An antibody Fv against glycine cleavage system H protein

The starting design is an antibody Fv that sits across several strands and adjoining loops of its target, glycine cleavage system H protein.

Target: MSYVPDNLKYTESHEWIEILDNGNIRVGITEHAQSALGDIVFVELPEEESYAAGDDCGVVESVKTASDIYAPISGTIVAVNDALEDSPELINESPYDDGWIFEMEIEDEDDLEDLLSSDEYKNSIEEDQDEDEDE

Starting design: VH: EVQLVQSGAEVKKPGSSVKVSCKASGGSFRKSAISWVRQAPGQGLEWMGGIFIKYDILNYAQKFQGRVTITADESTSTAYMELSSLRSEDTAVYYCARSKSLLSGIFESWGQGTLVTVSS VL: NFMLTQPHSVSESPGKTVTISCTRSSGKKFSSRVYWYQQRPGSAPTTVIYRYNKRPSGVPDRFSGSIDSSSNSASLTISGLKTEDEADYYCQSVDMSSLGVVFGGGTKLTVL

In silico complex, binder last:
């Protein structure tokens, strides 16, 4: 079973969300997602602008595939992890820490209630393994 | 500021091969991908394949699998495309195009094109 | 594998607005990975729209892009048409399953 920190929120598209002290969120992809992708060689970082929940805002490209990165809730991306331009492997090595991808100022704090808990995300991973393993 | 300069026009016989070069200047050649796109007279753009240079990752369009070979030489900042077993329908302008990766698909810069004519 | 379908030609008068469509042939919906290229006769293509609605530096704001999920199509819109806009226009996307680049068939824009 992949490591899934209890203090984070999640999406079904394998983003993790940390709620920061200032009310912004920090977003990356999970240990499960980076393992399924393989060795990451390129990250198309989001542009710093407004997104609706579920909009694709970036791309992670591995040696064998690529996957969209989705905005987990509606808001404005206000920072990106520039280290990923030269060191995309940080997502493989440290997905929940140095491998963070962007920070977002959220529109409505009530939208955080729609995100998955760690237990809900663990259940989501088990269901997906029966259907599609290409992502 | 990124420029791609291709080798000159070629006339080839059916059954032979052609190798087109694409020299890059500006930006980081190693951190880029070079794709090859051809255009037959009066026709549209057709992607042939590309190389992600830093990792030496090659991806070929299925139509050209087995006939196309794409390489890069970092010491000269030059990519190459070789197409073998030429036929008259291979007559086209061949472009190289630069992107930040193979799978992102965005082509930031294009070479001037190389006309390859295949005739008996 | 999917195909991108564009009209063969469109025409419109200077100062008017034209829209060029790009329709995806298979079941999955377009993502934001749609790109538009302009090609004048005898010249290499140049990018006018990336990530469906974004303009590279130097491209006039009269060029815009959109996606319509109900018809599973992308559109390039050129307002305030100028005679210099007369060119071929190609949409492009990426097939994540085959890891390949897909171009539309191209649209010839005539400015009358």
């Amino acid at each position: 079973m992949s490591y899934v920190p209890d203090n984070l929120k999640y999406t079904e598209s394998h983003e993790w969300i940390e709620i920061l002290d200032n009310g912004n969120i920090r977003v990356g992809i999970t240990e499960h997602a980076q393992s399924a992708l393989g060795d990451i060689v390129f990250v198309e970082l989001p542009e710093e602008e407004s997104y609706a929940a579920g909009d694709d805002c970036g791309v992670v490209e591995s040696v064998k595939t690529a996957s969209d990165i989705y905005a987990p809730i509606s808001g404005t991306i206000v920072a990106v992890n520039d280290a990923l331009e030269d060191s995309p492997e940080l997502i493989n090595e440290s997905p929940y820490d140095d491998g963070w991808i962007f920070e977002m100022e959220i529109e409505d704090e009530d939208d955080l209630e729609d995100l998955l808990s760690s237990d809900e995300y663990k259940n989501s991973i088990e269901e997906d393994q029966d259907e599609d393993e290409d992502e | 500021e990124v420029q791609l300069v291709q080798s000159g026009a070629e006339v080839k016989k059916p059954g032979s091969s052609v190798k087109v070069s694409c020299k890059a200047s500006g930006g980081s050649f190693r951190k880029s991908a070079i794709s090859w796109v051809r255009q037959a007279p009066g026709q549209g753009l057709e992607w042939m394949g590309g190389i992600f240079i830093k990792y030496d990752i090659l991806n070929y369009a299925q139509k050209f699998q087995g006939r196309v070979t794409i390489t890069a030489d970092e010491s000269t900042s030059t990519a190459y495309m070789e197409l073998s077993s030429l036929r008259s329908e291979d007559t086209a302008v061949y472009y190289c195009a630069r992107s930040k990766s193979l799978l992102s698909g965005i082509f930031e810069s294009w070479g001037q094109g190389t006309l390859v004519t295949v005739s008996s | 594998n999917f195909m991108l379908t564009q009209p063969h030609s469109v025409s419109e008068s200077p100062g008017k607005t034209v829209t060029i469509s790009c329709t995806r042939s298979s079941g999955k919906k377009f993502s934001s990975r749609v790109y538009w290229y302009q090609q004048r006769p005898g010249s290499a293509p140049t990018t006018v729209i990336y990530r469906y609605n974004k303009r590279p530096s130097g491209v006039p704001d009269r060029f815009s892009g959109s996606i319509d999920s109900s018809s599973n199509s992308a559109s390039l819109t050129i307002s305030g048409l100028k005679t210099e806009d007369e060119a071929d226009y190609y949409c492009q996307s990426v097939d994540m399953s085959s890891l390949g680049v897909v171009f539309g068939g191209g649209t010839k824009l005539t400015v009358l």

Binder residues carry H: or L: for the heavy or light chain, and target residues have no prefix. Numbering is sequential along each chain. Every structure here is predicted, and every change in binding is computed rather than measured.

The heavy chain covers a hydrophobic patch, with H:F52 on V41 and F42, H:Y55 on V41, H:I57 on V63 and H:K100 on F42. H:S101 and the backbone of H:L103 hydrogen-bond to E61, while H:K31 pairs with D86. The light chain faces an acidic surface: L:R33 forms a salt bridge with D68, L:R51 with E44 and D56, and L:K54 with E49. L:M96 and L:L99 rest along K64 to S67.

1. What happens with H:K31H, H:Y55L, H:L102N and L:M96L? The variant underperforms in silico, so the start remains the current lead. Histidine gives up the D86 salt bridge. L:L96 makes a backbone hydrogen bond with A66 but loses methionine's packing on A66 and S67. H:L55 still meets V41, and H:102 still only grazes E61. The lost contacts may contribute, but no replacement is tested alone.

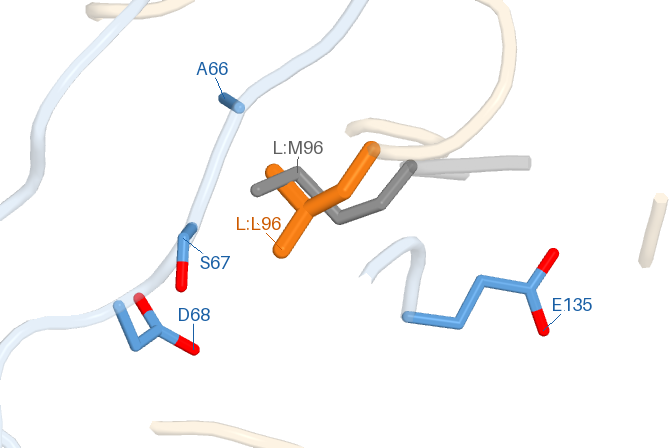
L:M96L beside A66, S67 and D68, with the old side chain gray, the new one orange and target residues blue. Dashes in these pictures mark polar contacts in a single prediction; the text counts only contacts that most of the models share.

2. How do H:F52M, L:S32H, L:R33N and L:K54R fare? Predicted affinity falls, and the set is dropped. L:H32 keeps the bonds to D56, and L:R54 keeps the E49 salt bridge. Short, neutral L:N33, however, neither pairs with D68 nor lies against V59, a plausible cost on an acidic surface. H:M52 also loses touch with F42.

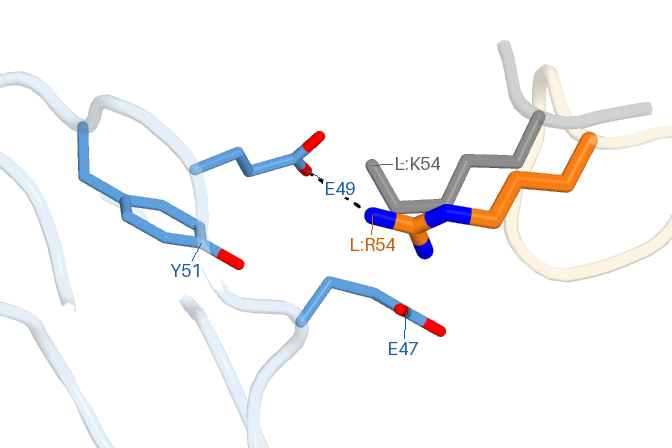
L:K54R with E47, E49 and Y51.

3. What do H:Y55M and H:S101N do? They are expected to hurt and are not kept. Both new side chains preserve their predecessors' contacts, yet the backbone of H:L103 loses its hydrogen bond to E61. The larger asparagine may nudge the heavy chain's third loop out of position.

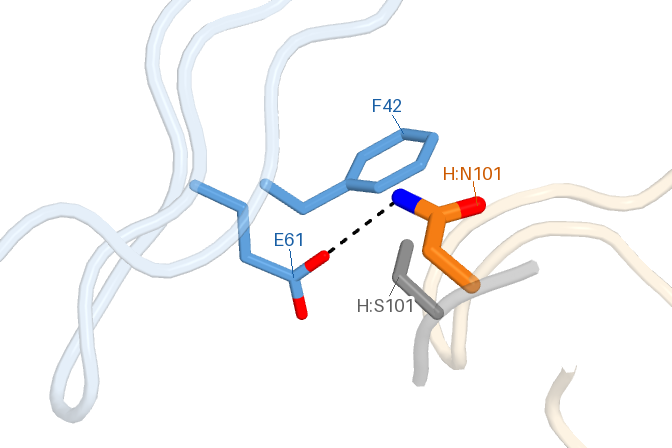
H:S101N with F42 and E61.

4. What follows from L:S32R and L:M96F? This variant is predicted to bind more tightly and becomes the current lead. Where serine reaches only D56, arginine keeps the backbone bond there, lies against Y51 and forms salt bridges with E49 and D55. Phenylalanine extends methionine's footprint from A66 and S67 to V59 and D68. Better charge matching and broader packing could both contribute.

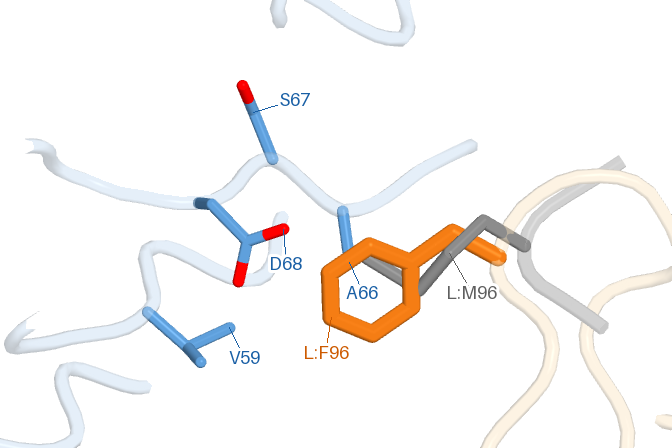
L:M96F among V59, A66, S67 and D68.

5. What is the effect of H:S101G and L:K54N? Predicted affinity rises, and both are carried forward. Glycine gives up serine's F42 packing and E61 hydrogen bond, while asparagine stays on E47 without the E49 salt bridge. Elsewhere, the H:L102 backbone gains a bond to E61, and L:Y35 gains one to E44. Glycine may let the loop settle more favorably, repaying the direct losses.

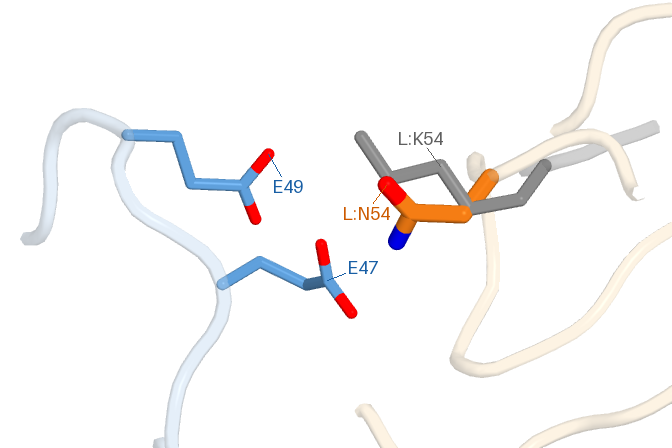
L:K54N beside E47 and E49.

6. How does the design respond to H:K100V, H:L102S, L:R32Y and L:R51W? It is far inferior by the score, and the current lead stands. The variant cannot be placed reliably, so its contacts are unknown. Removing the arginines that pair with E44, E49, D55 and D56 is a reasonable suspect, since aromatic rings cannot supply their charge.

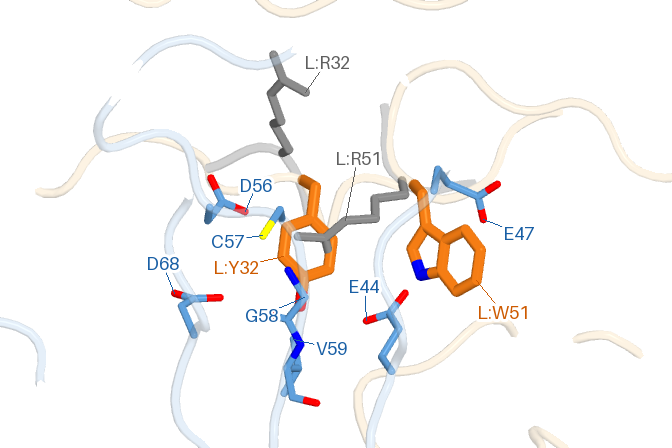
L:R32Y and L:R51W overlaid on the earlier design's pose, near E44, E47, D56 and C57.

7. What about H:Y55F, H:I57L, H:L102Y and L:N53F? The variant underperforms badly in silico and is set aside. H:F55 stays on V41, H:L57 keeps V63 but leaves V41, and L:F53 now rests against E49. H:Y102 loses the backbone bond to E61, while H:L103 leaves A66 and L:R51 loses its D56 salt bridge. The bulky tyrosine may distort its loop, though its share is uncertain.

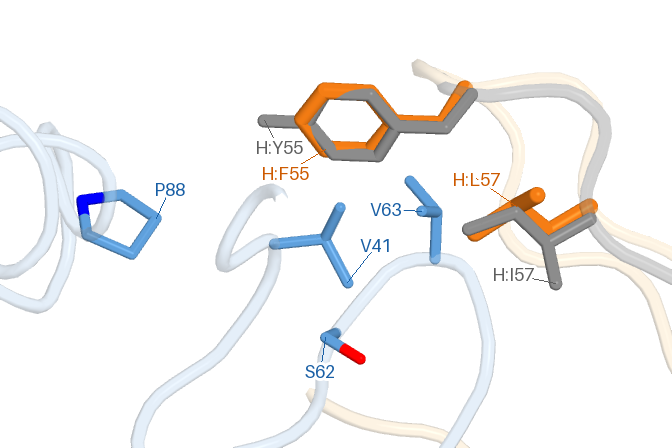
H:I57L and H:Y55F near V41, S62, V63 and P88.

8. Where do H:S104D, H:G105N, L:S31G and L:Y52L take the design? Predicted affinity falls steeply, so none is retained. In the current lead, H:S104 fits against F42, E44 and V59 and bonds to E61 through both backbone and hydroxyl. Aspartate loses the side-chain bond and the V59 contact, and its charge probably repels nearby E44. The other replaced residues have only glancing contacts to lose.

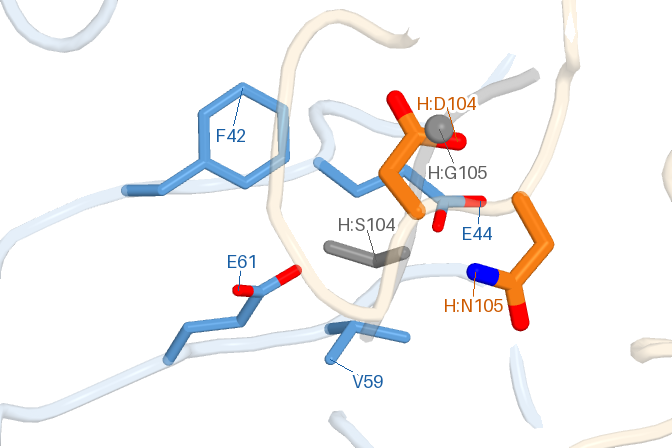
H:S104D and H:G105N with F42, E44, V59 and E61.

9. What comes of L:R51A and L:F96N? The variant is predicted to bind much more weakly and is discarded. Alanine loses arginine's salt bridges to E44 and D56 and its hydrogen bonds to the backbone of D56 and C57. Asparagine touches only A66, where the ring also covers V59 and S67. Lost charge pairing and lost packing probably both matter.

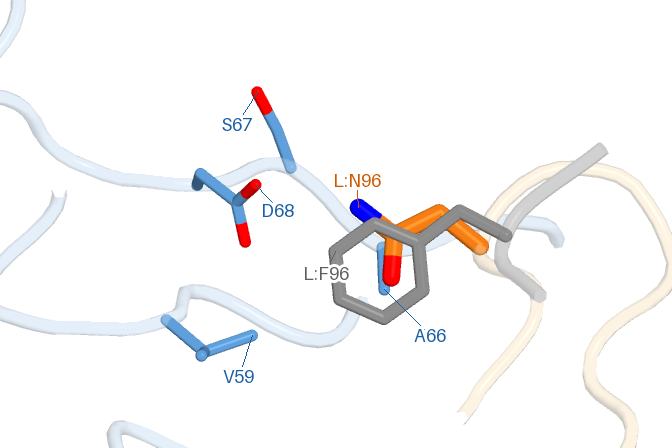
L:F96N with V59, A66, S67 and D68.

10. How do H:K31H, H:Y55V, H:L102N and H:S104G compare with the current lead? Together they are far inferior by the score and are not adopted. The V41 contact at H:55 and the backbone bonds to E61 survive. However, the D86 salt bridge disappears, and glycine provides neither serine's packing nor its hydroxyl bond. This suggests that backbone bonding alone is not enough at H:104.

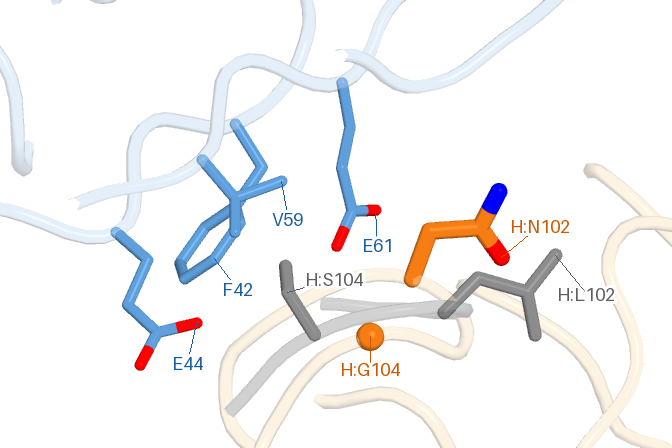
H:S104G and H:L102N near F42, E44, V59 and E61.

11. What changes with H:K31L and H:L103Y? Predicted affinity is about level, and the current lead stays. Leucine forfeits the D86 salt bridge. Tyrosine keeps the backbone bond to E61 and the A66 contact, adding packing on E61 and T65. Either gain and loss cancel, or neither matters much.

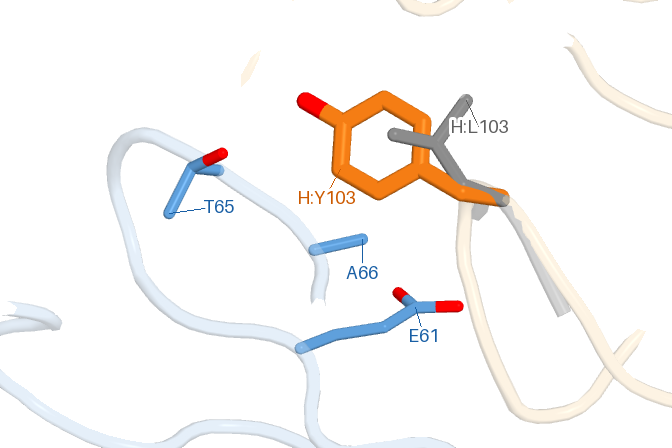
H:L103Y beside E61, T65 and A66.

12. What if H:G101S is combined with H:S104V? The pair is expected to hurt and is left behind. Restored H:S101 regains its F42 and E61 contacts. Valine preserves the packing at H:104 but loses both the backbone and side-chain bonds to E61, suggesting that filling this space does not substitute for hydrogen bonding.

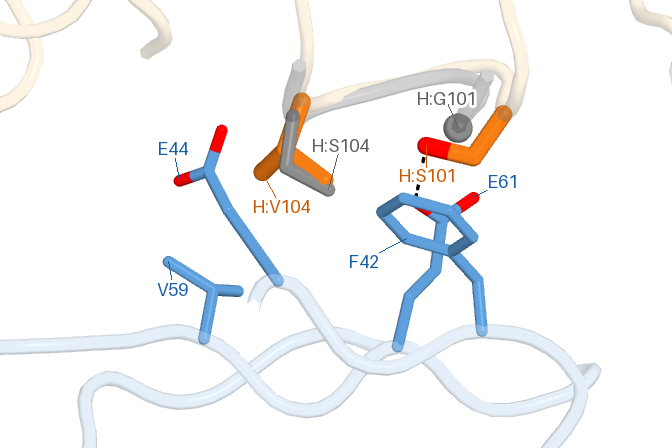
H:S104V and H:G101S with F42, E44, V59 and E61.

13. How do H:G101E and H:G105P play out? The variant underperforms by a wide margin in silico, leaving the current lead in place. Glutamate adds packing on F42 and E61 but brings negative charge close to E44 and E61. Proline makes no lasting contact, and neighboring H:S104 loses its side-chain bond to E61. Repulsion and a stiffened backbone are both plausible causes.

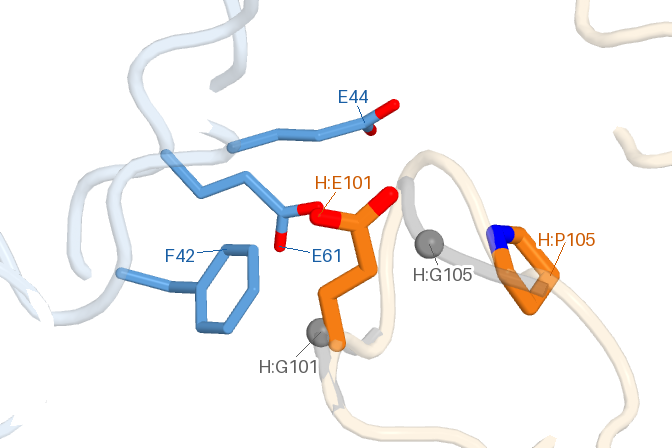
H:G101E and H:G105P near F42, E44 and E61.

14. What results from H:F52L, H:I57L, L:S31G and L:L99K? This variant outperforms the current lead in silico and takes its place. Lysine hydrogen-bonds to the backbone of K64, a residue that leucine only brushes. H:L52 keeps V41 but leaves F42, H:L57 keeps V63 but leaves V41, and L:31 remains marginal. The new bond and added positive charge may outweigh the reduced packing, although lysine's effect is not isolated.

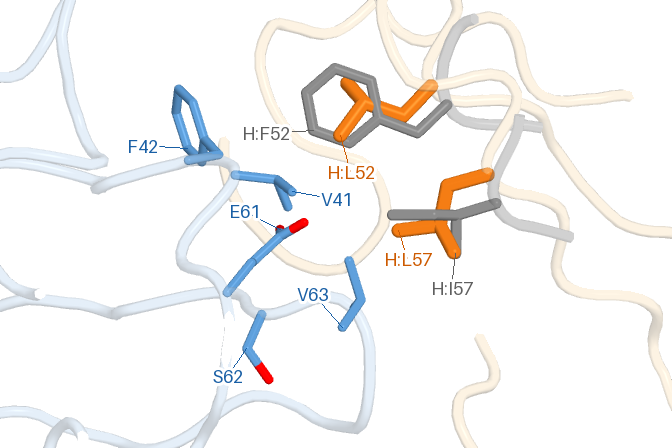
H:I57L and H:F52L near V41, F42 and V63.

15. What do H:Y55D, H:G105N, L:R51N and L:K99Y bring? Predicted affinity falls sharply, and the set is rejected. L:N51 keeps only a hydrogen bond to E44 in place of arginine's network. H:D55 puts a charge against hydrophobic V41, and H:N105 finds no stable partner. L:Y99 trades the K64 bond for contacts with E61, S62 and T65, apparently too little to compensate.

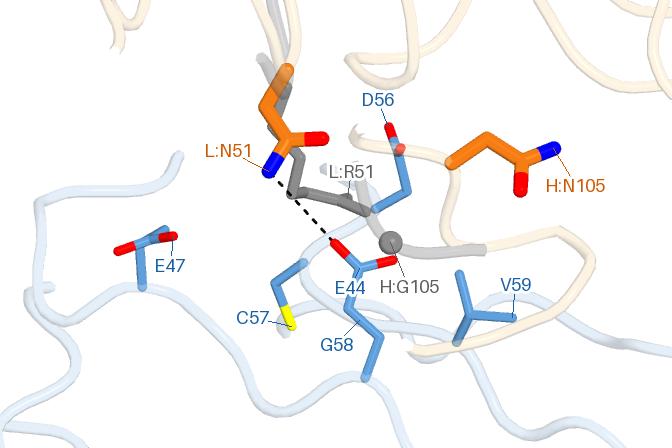
L:R51N and H:G105N near E44, D56, C57 and V59.

The best design is variant 14, which accumulates the replacements of variants 4, 5 and 14 and is predicted to bind far more tightly than the start, with a confidently modelled interface.

Final design: VH: EVQLVQSGAEVKKPGSSVKVSCKASGGSFRKSAISWVRQAPGQGLEWMGGILIKYDLLNYAQKFQGRVTITADESTSTAYMELSSLRSEDTAVYYCARSKGLLSGIFESWGQGTLVTVSS VL: NFMLTQPHSVSESPGKTVTISCTRSSGKKFGRRVYWYQQRPGSAPTTVIYRYNNRPSGVPDRFSGSIDSSSNSASLTISGLKTEDEADYYCQSVDFSSKGVVFGGGTKLTVL

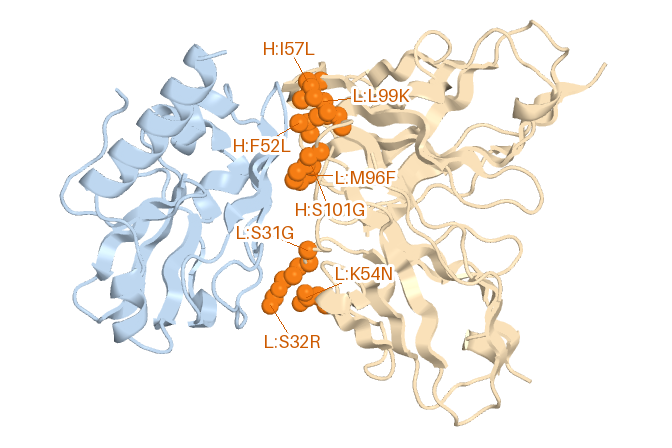
The final complex, with the target pale blue, the binder pale orange and side chains that differ from the start as orange spheres.

The predictions favor positive charge facing the target's acidic residues: L:R32 at E49 and D55, L:R51 at E44 and D56, and L:R33 at D68. They also favor an aromatic L:F96 over V59, A66 and S67, and hydrophobic side chains at H:52, H:55 and H:57 over V41 and V63. Lysine at L:99, reaching the K64 backbone, belongs to the best combination. Around E61, the preferred loop offers backbone bonds from H:102 to H:104, a small hydroxyl side chain at H:104, and glycines at H:101 and H:105.

The predictions disfavor acidic residues near E44 or E61, larger residues in place of those glycines, and removal of the interface arginines or H:S104. Because every variant combines replacements, each preference for a single position remains an inference.